Interviewer: The target is an endonuclease, possibly a single domain of it, with this sequence: MMSDNPIGADNQQESLSPEWVVGFVDGEGCFFVGVNRQPTMKVGWQVLPEFRVVQHQRDVALLEQLREFFGCGQITVNHGDRKELRIRGLKELSERVVPFFKANPLRTVKRSSFDCFAEVIRIMQRGDHLTSEGLTRIRELAGRMNRGSQNPQRPYAGSPT

The starting minibinder is: DERISDEQQEMYRFSLDYFRDLVDFYSKRPGAGEARRQLREFGRAIDAGSAESAALSLRLQDFLIAFVQ

Predicted complex (target, then binder):
């Protein structure tokens, strides 16, 4: 049975649908895992996962709709006349971003980047990023994500400021 | 006394947020009360700009490595 879900129980069908968001993120979304030197971390490095969408500032209303859809994130200047939605908290990524794309799979090569990203989030939920073994696994996953399968519009920033 | 830079405070606050999220995933586990006490101590040191922030971060990480097992 291919029946649609009832309308009216979920405002997503009145603003953005899950199918639209998946298609859009396939084209415009980026999953990043930064691993930055941090001397006060016992393993010497901080893992910085992020989900980003970059748009021209004239389309900032779309970034606001995406922020409302996920229920989290910050909209900031990217470069020049471009803005970005950034979602980078471990709680937000593990509770909002990862579950959505597990339930609504991406259709491009970006799916494999998402799968690596989701595994990094899972490692971090266990606290294993605080150990050398977990960090090594995260570096391997991050390396696989960087095979040019994501939106090239903006390099990731690394550390938060 | 020596104080940490504004840039260091930001880095520690970012770490604190991630450690807090980690503790929240295990909030019902024995030791969660001590984990939250150490989070509060770390947070106070960060807010004060205290050089103690580094040592408290490392102590908390040692605790968390055991706590999540």
């Amino acid at each position: 049975m291919m029946s649609d879900n009832p309308i009216g129980a979920d405002n997503q069908q009145e603003s953005l649908s899950p199918e639209w968001v998946v298609g859009f993120v396939d084209g415009e979304g980026c999953f990043f895992v930064g691993v930055n030197r941090q001397p006060t971390m016992k393993v010497g490095w901080q893992v910085l996962p992020e989900f980003r969408v970059v748009q021209h500032q004239r389309d900032v209303a779309l970034l606001e709709q995406l922020r409302e859809f996920f229920g989290c994130g910050q909209i900031t200047v990217n470069h020049g006349d471009r803005k970005e939605l950034r979602i980078r908290g471990l709680k937000e990524l593990s509770e909002r971003v990862v579950p959505f794309f597990k339930a609504n799979p991406l259709r491009t090569v970006k799916r494999s980047s998402f799968d690596c990203f989701a595994e990094v989030i899972r490692i971090m939920q266990r606290g294993d990023h605080l150990t050398s073994e977990g960090l090594t696994r995260i570096r391997e996953l991050a390396g696989r994500m960087n095979r040019g399968s994501q939106n090239p519009q903006r390099p990731y920033a690394g550390s938060p400021t | 006394d020596e104080r940490i830079s504004d840039e260091q405070q930001e880095m520690y606050r970012f770490s604190l947020d991630y450690f807090r999220d980690l503790v929240d995933f295990y909030s019902k586990r024995p030791g969660a009360g001590e984990a939250r006490r150490q989070l509060r101590e770390f947070g106070r040191a960060i807010d004060a700009g205290s050089a103690e922030s580094a040592a408290l971060s490392l102590r908390l990480q040692d605790f968390l490595i055991a706590f999540v097992q």

Designer: All structures and binding effects here are computational estimates, and none has been tested experimentally.

Interviewer: In the binder's first helix, E10 rests against the target's T161. Is the E10->K design a weaker or stronger partner?

Designer: Much weaker, the prediction says. K10 finds no lasting contact, and the binder's Y18 shifts from the target's P49 toward M41 and Q46. Reversing the charge may be unfavorable here, although one lost contact hardly explains so large a drop.

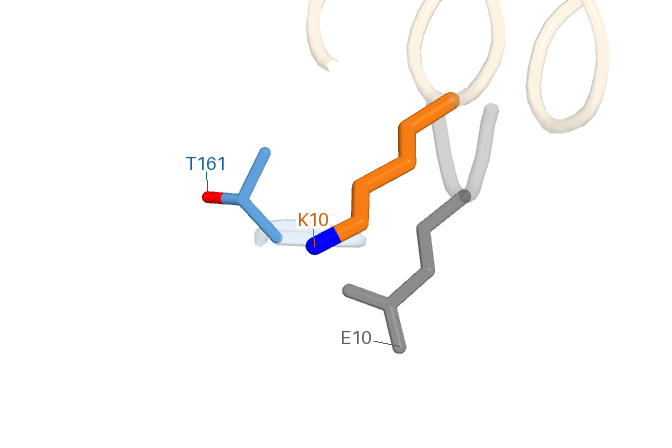
E10->K near the target's T161, with the old side chain gray, the new one orange and target residues blue. Throughout, dashed lines are the polar contacts of just the one model drawn; the text follows the consensus of the predictions, so the two can differ.

Interviewer: Further along that helix, L22 lies against the target's G127. True or false: L22->D would outperform the baseline, our best design so far.

Designer: False, it is predicted to underperform. D22 forms a hydrogen bond to the target's H129, but the binder's Y26 loses its bond to the backbone of target Q125. Partly burying a carboxylate probably costs more than the new bond repays.

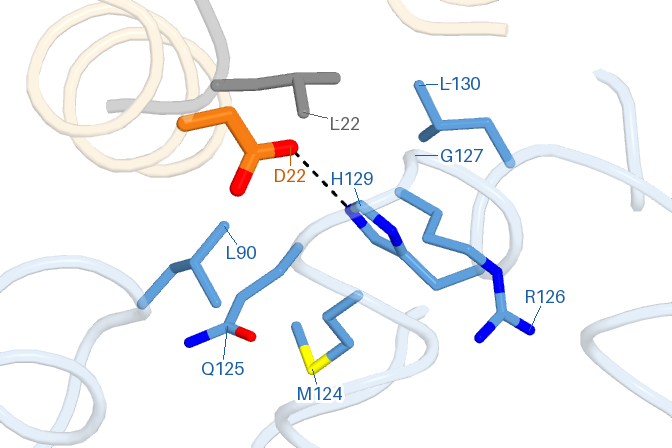
L22->D with the target's L90, M124, G127 and H129.

Interviewer: The binder's F25 sits on the target's L90 and Q125. What is the net effect of F25->M?

Designer: No net effect on predicted binding, so F25 stays. Methionine reaches the same two residues, which suggests that a flexible nonpolar chain can stand in for the ring.

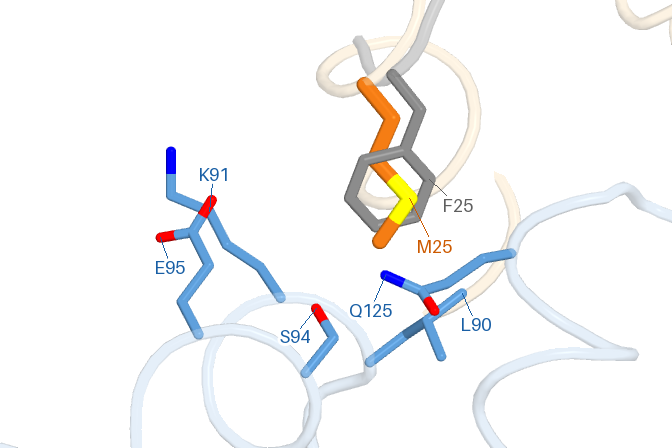
F25->M among the target's L90, K91, S94 and Q125.

Interviewer: A54, in the binder's third helix, has no steady contact with the target. Does A54->H damage the interface?

Designer: Yes, modeled binding suffers badly. Histidine makes no steady contact either, and a few contacts of the first helix rearrange. The larger ring might disturb the binder's own packing, but the contacts leave the cause open.

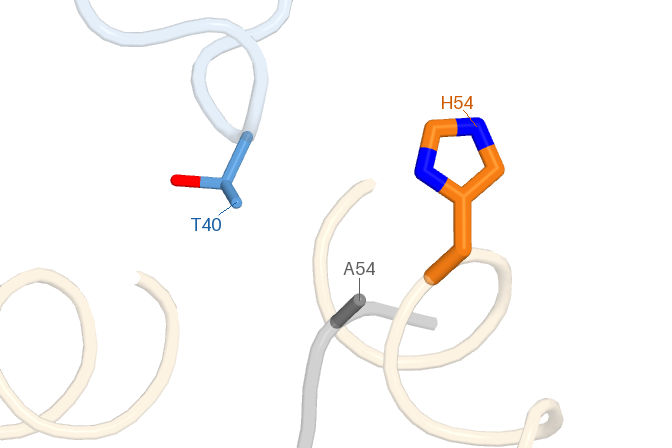
A54->H and the target's T40.

Interviewer: In the same helix, I65 packs against the target's L130. Is I65->Q likely to be harmful?

Designer: Yes, it is predicted to be very harmful. Glutamine trades that packing for a hydrogen bond to the backbone of L130. Covering a leucine with another nonpolar side chain is apparently worth much more than this bond.

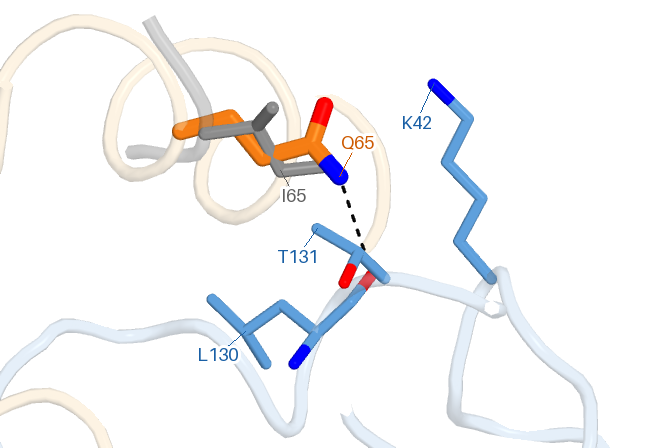
I65->Q with the target's K42, L130 and T131.

Interviewer: Back in the first helix, Y26 hydrogen-bonds to the backbone of the target's Q125. Does Y26->H make the binder less sticky?

Designer: No, it is expected to be stickier, and this design becomes the baseline. Histidine keeps the bond with a shorter side chain, which may let the helix sit more comfortably. The binder's S15 gains a bond to target T40, and its Y18 moves from target P49 to M41 and Q46. Those shifts also appear in weaker designs, so they cannot explain the gain alone.

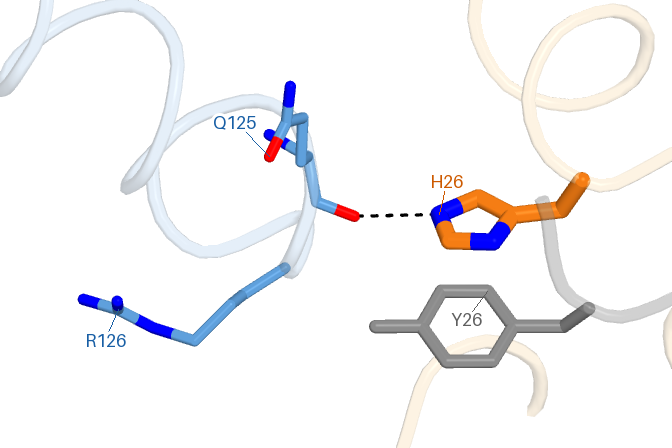
Y26->H beside the target's Q125 and R126.

Interviewer: With H26 in place, take the third helix's L58, which leans on the target's K42. Is the L58->A design a weaker or stronger partner?

Designer: Apparently neither, in the model, so L58 remains. Alanine still touches K42, suggesting that the extra bulk of leucine contributes little.

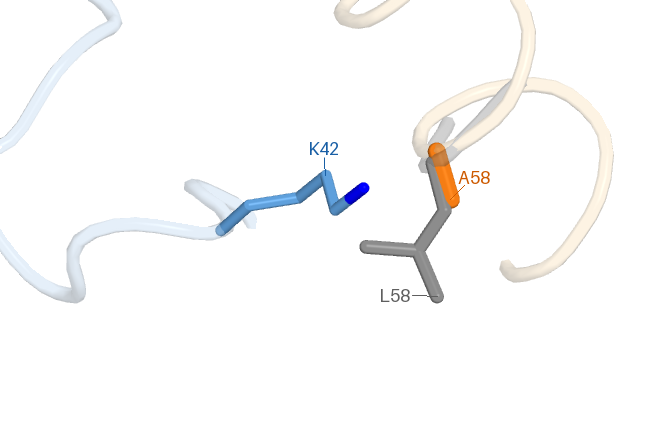
L58->A next to the target's K42.

Interviewer: F14, in the first helix, packs against Q46 and L48 on a target strand. True or false: F14->Y would outperform the baseline.

Designer: False, its computed binding is weaker. Tyrosine keeps Q46 but loses L48. The added hydroxyl may be awkward near that leucine, displacing the ring without gaining a hydrogen bond.

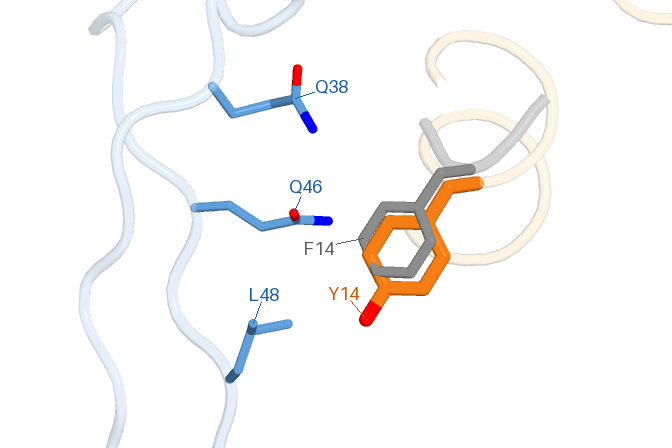
F14->Y with the target's Q38, Q46 and L48.

Interviewer: The binder's F19 rests on M41 in a target loop. What does F19->Y do on balance?

Designer: It gives a predicted net loss in binding. Tyrosine still packs on M41, so the contacts do not explain the difference. Its hydroxyl finds no partner on the target and may carry a cost in this baseline.

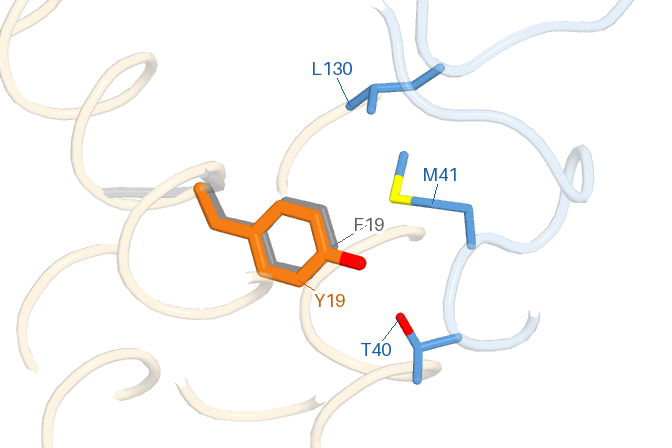
F19->Y near the target's T40, M41 and L130.

Interviewer: Return to the binder's F14, on the target's Q46 and L48. Would F14->W damage the interface?

Designer: No, predicted binding holds, though with no gain F14 stays. Tryptophan leaves both residues and settles against P155, Y156, A157 and G158, near the target's end. That new surface may make up for the lost one, so losing L48 need not always be costly.

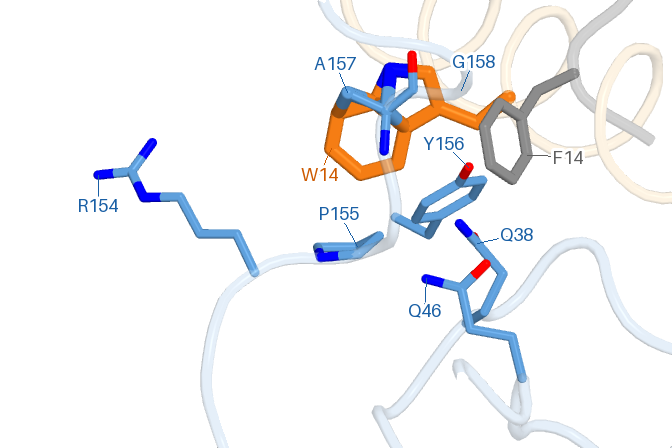
F14->W with the target's Q46 and the stretch from R154 to G158.

Interviewer: D24, in the first helix, only grazes the target's K91. Is D24->N likely to be harmful?

Designer: No, it is predicted to be neutral and is not kept. Asparagine has no lasting target contact, while the binder's L22 regains its packing on target G127. The charge seems to contribute little in this baseline.

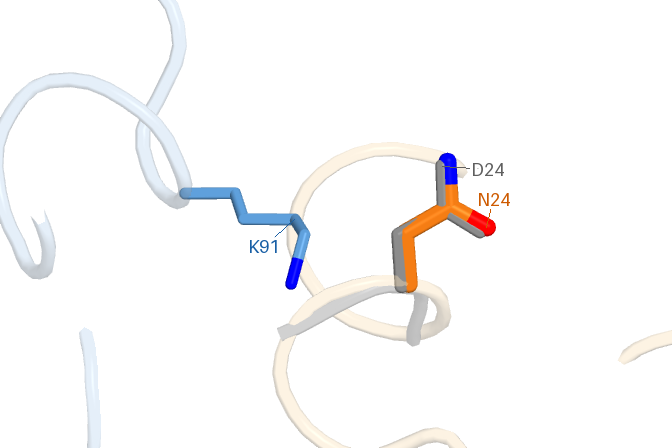
D24->N and the target's K91.

Interviewer: The binder's Y18 touches the target's M41, Q46, V47, L48 and H129, and hydrogen-bonds to the backbone of V47. Does Y18->L make the binder less sticky?

Designer: No, it is about equally sticky in the model, so the baseline stands. Leucine gives up all of those contacts and packs on target L90. Meanwhile the binder's F14 reaches target R88, its S15 switches its bond from T40 to Q46, and its D21 bonds to the K91 backbone. These adjustments may offset the losses: a residue with many contacts can still be replaceable.

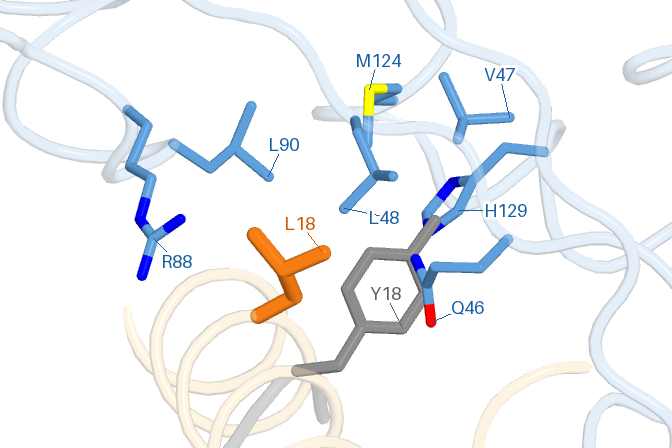
Y18->L among the target's Q46, V47, L48, L90 and H129.

Interviewer: L64, in the third helix, just brushes the target's L130. Is the L64->K design a weaker or stronger partner?

Designer: Far weaker, it appears, and the model cannot place it on the target with confidence, so I have no reliable contacts to describe. Leucine may support the binder's fold or a nonpolar edge of the interface, and a charge would suit neither.

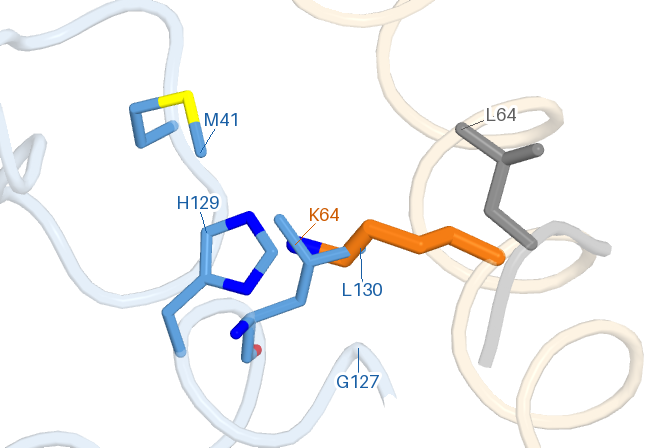
L64->K laid onto the baseline's pose, near the target's M41, G127, H129 and L130.

Interviewer: Consider the binder's Y18 again, with its broad packing and its bond to the target's V47 backbone. True or false: Y18->Q would outperform the baseline.

Designer: True, it is predicted to bind better, and it joins H26 in the baseline. Glutamine sheds the ring's packing but keeps the V47 bond. The binder's F14, S15 and D21 adjust as they do with leucine, while its S57 loses a bond to target T40 and its I65 loses touch with T131. Since leucine only ties, the advantage plausibly comes from combining a slimmer side chain with that backbone bond.

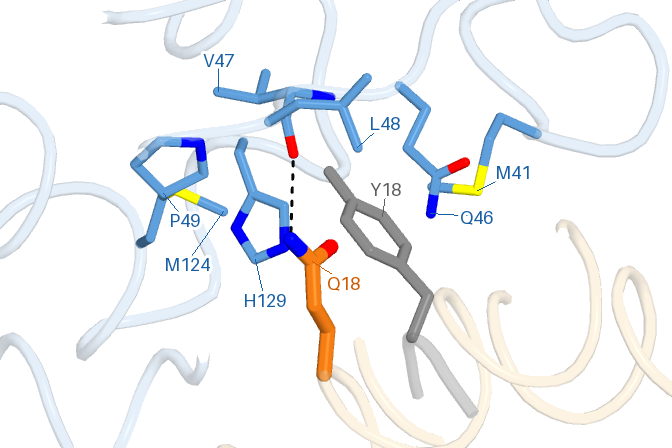
Y18->Q with the target's M41, Q46, V47 and L48.

Interviewer: In this baseline, the first helix's D21 packs against the target's L90 and K91 and hydrogen-bonds to both backbones. What is the net effect of D21->Q?

Designer: A large loss in predicted binding. Glutamine keeps those contacts and even adds target G89, but the salt bridge that the binder's D24 now makes with K91 disappears. Aspartate's short reach and negative charge probably suit the backbone NH groups at the start of this target helix, and a longer, neutral amide may fit them less well.

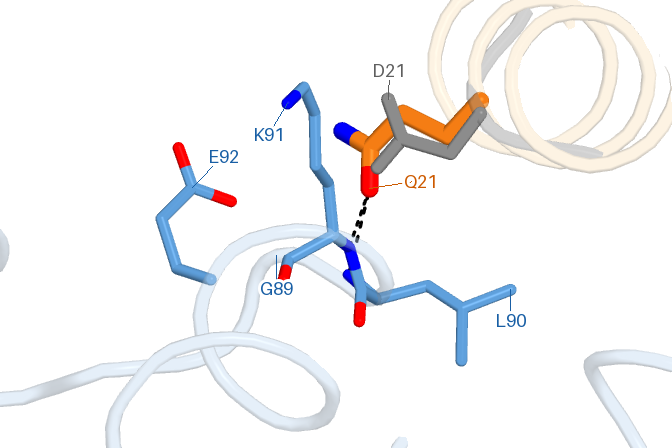
D21->Q beside the target's G89, L90, K91 and E92.

Interviewer: The binder's F19 still rests on the target's M41. With Q18 present, does F19->Y damage the interface?

Designer: No, this time computed binding holds, though F19 stays. Tyrosine only skims target M41 and L130, and the binder's V68 picks up target R126. The smaller neighbor at position 18 may make the hydroxyl easier to accommodate, so a mutation's effect can depend on its background.

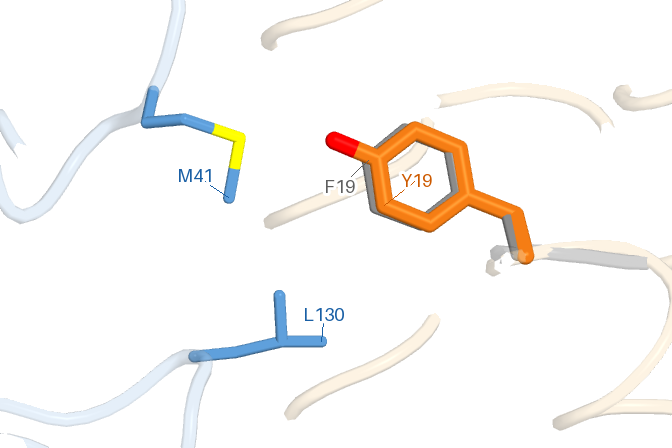
F19->Y with the target's M41 and L130.

Interviewer: D62, in the third helix, packs against the target's K42 and forms a salt bridge with it. Is D62->Q likely to be harmful?

Designer: No, likely neutral by the prediction, and D62 stays. Glutamine keeps the packing without the salt bridge. The charge pair may be exposed to water, where it would add little.

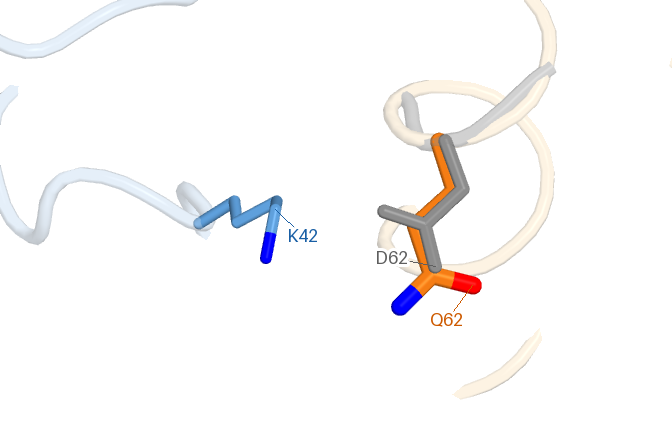
D62->Q next to the target's K42.

Interviewer: Which design comes out best overall?

Designer: The one carrying Y18->Q/Y26->H. It is predicted to bind far better than the start, with a confidently modeled interface. Its sequence is: DERISDEQQEMYRFSLDQFRDLVDFHSKRPGAGEARRQLREFGRAIDAGSAESAALSLRLQDFLIAFVQ

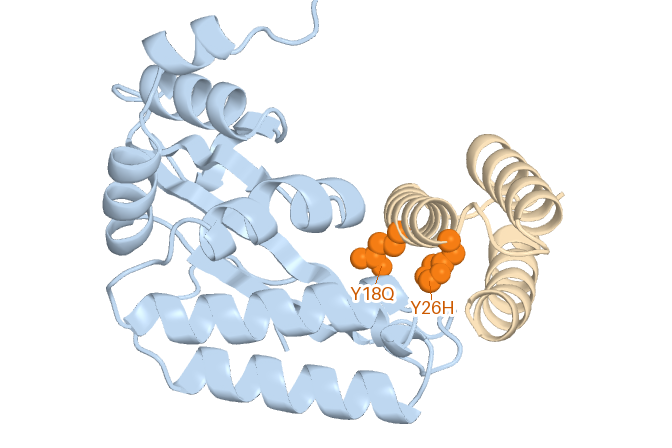
The whole final complex, with the target pale blue, the binder pale orange and the side chains that differ from the start as orange spheres.

Interviewer: What does this target want from a binder?

Designer: The predictions favor well-matched hydrogen bonds to its backbone from the binder's first helix: Q18 to V47, D21 to L90 and K91, and H26 to Q125. In the modeled complex, the binder's S15 also bonds to target Q46, and its Q61 to the T40 and K42 backbones, though neither position is varied here.

Around those bonds, they favor nonpolar packing: the binder's F14 on target Q46 and L48, F19 on M41, L22 on G127, F25 on L90, and I65 on L130. There is room for tryptophan at binder position 14, methionine at 25 and alanine at 58, and the charges at 24 and 62 look dispensable in the backgrounds tried.

They argue against trading the binder's L22 or I65 for a polar residue, even one that gains a hydrogen bond, and against glutamine at 21 or tyrosine at 14. Tyrosine at 19 ties at best. Lysine at 10 or 64 and histidine at 54 are also best avoided, since positions with little target contact can still carry large predicted penalties.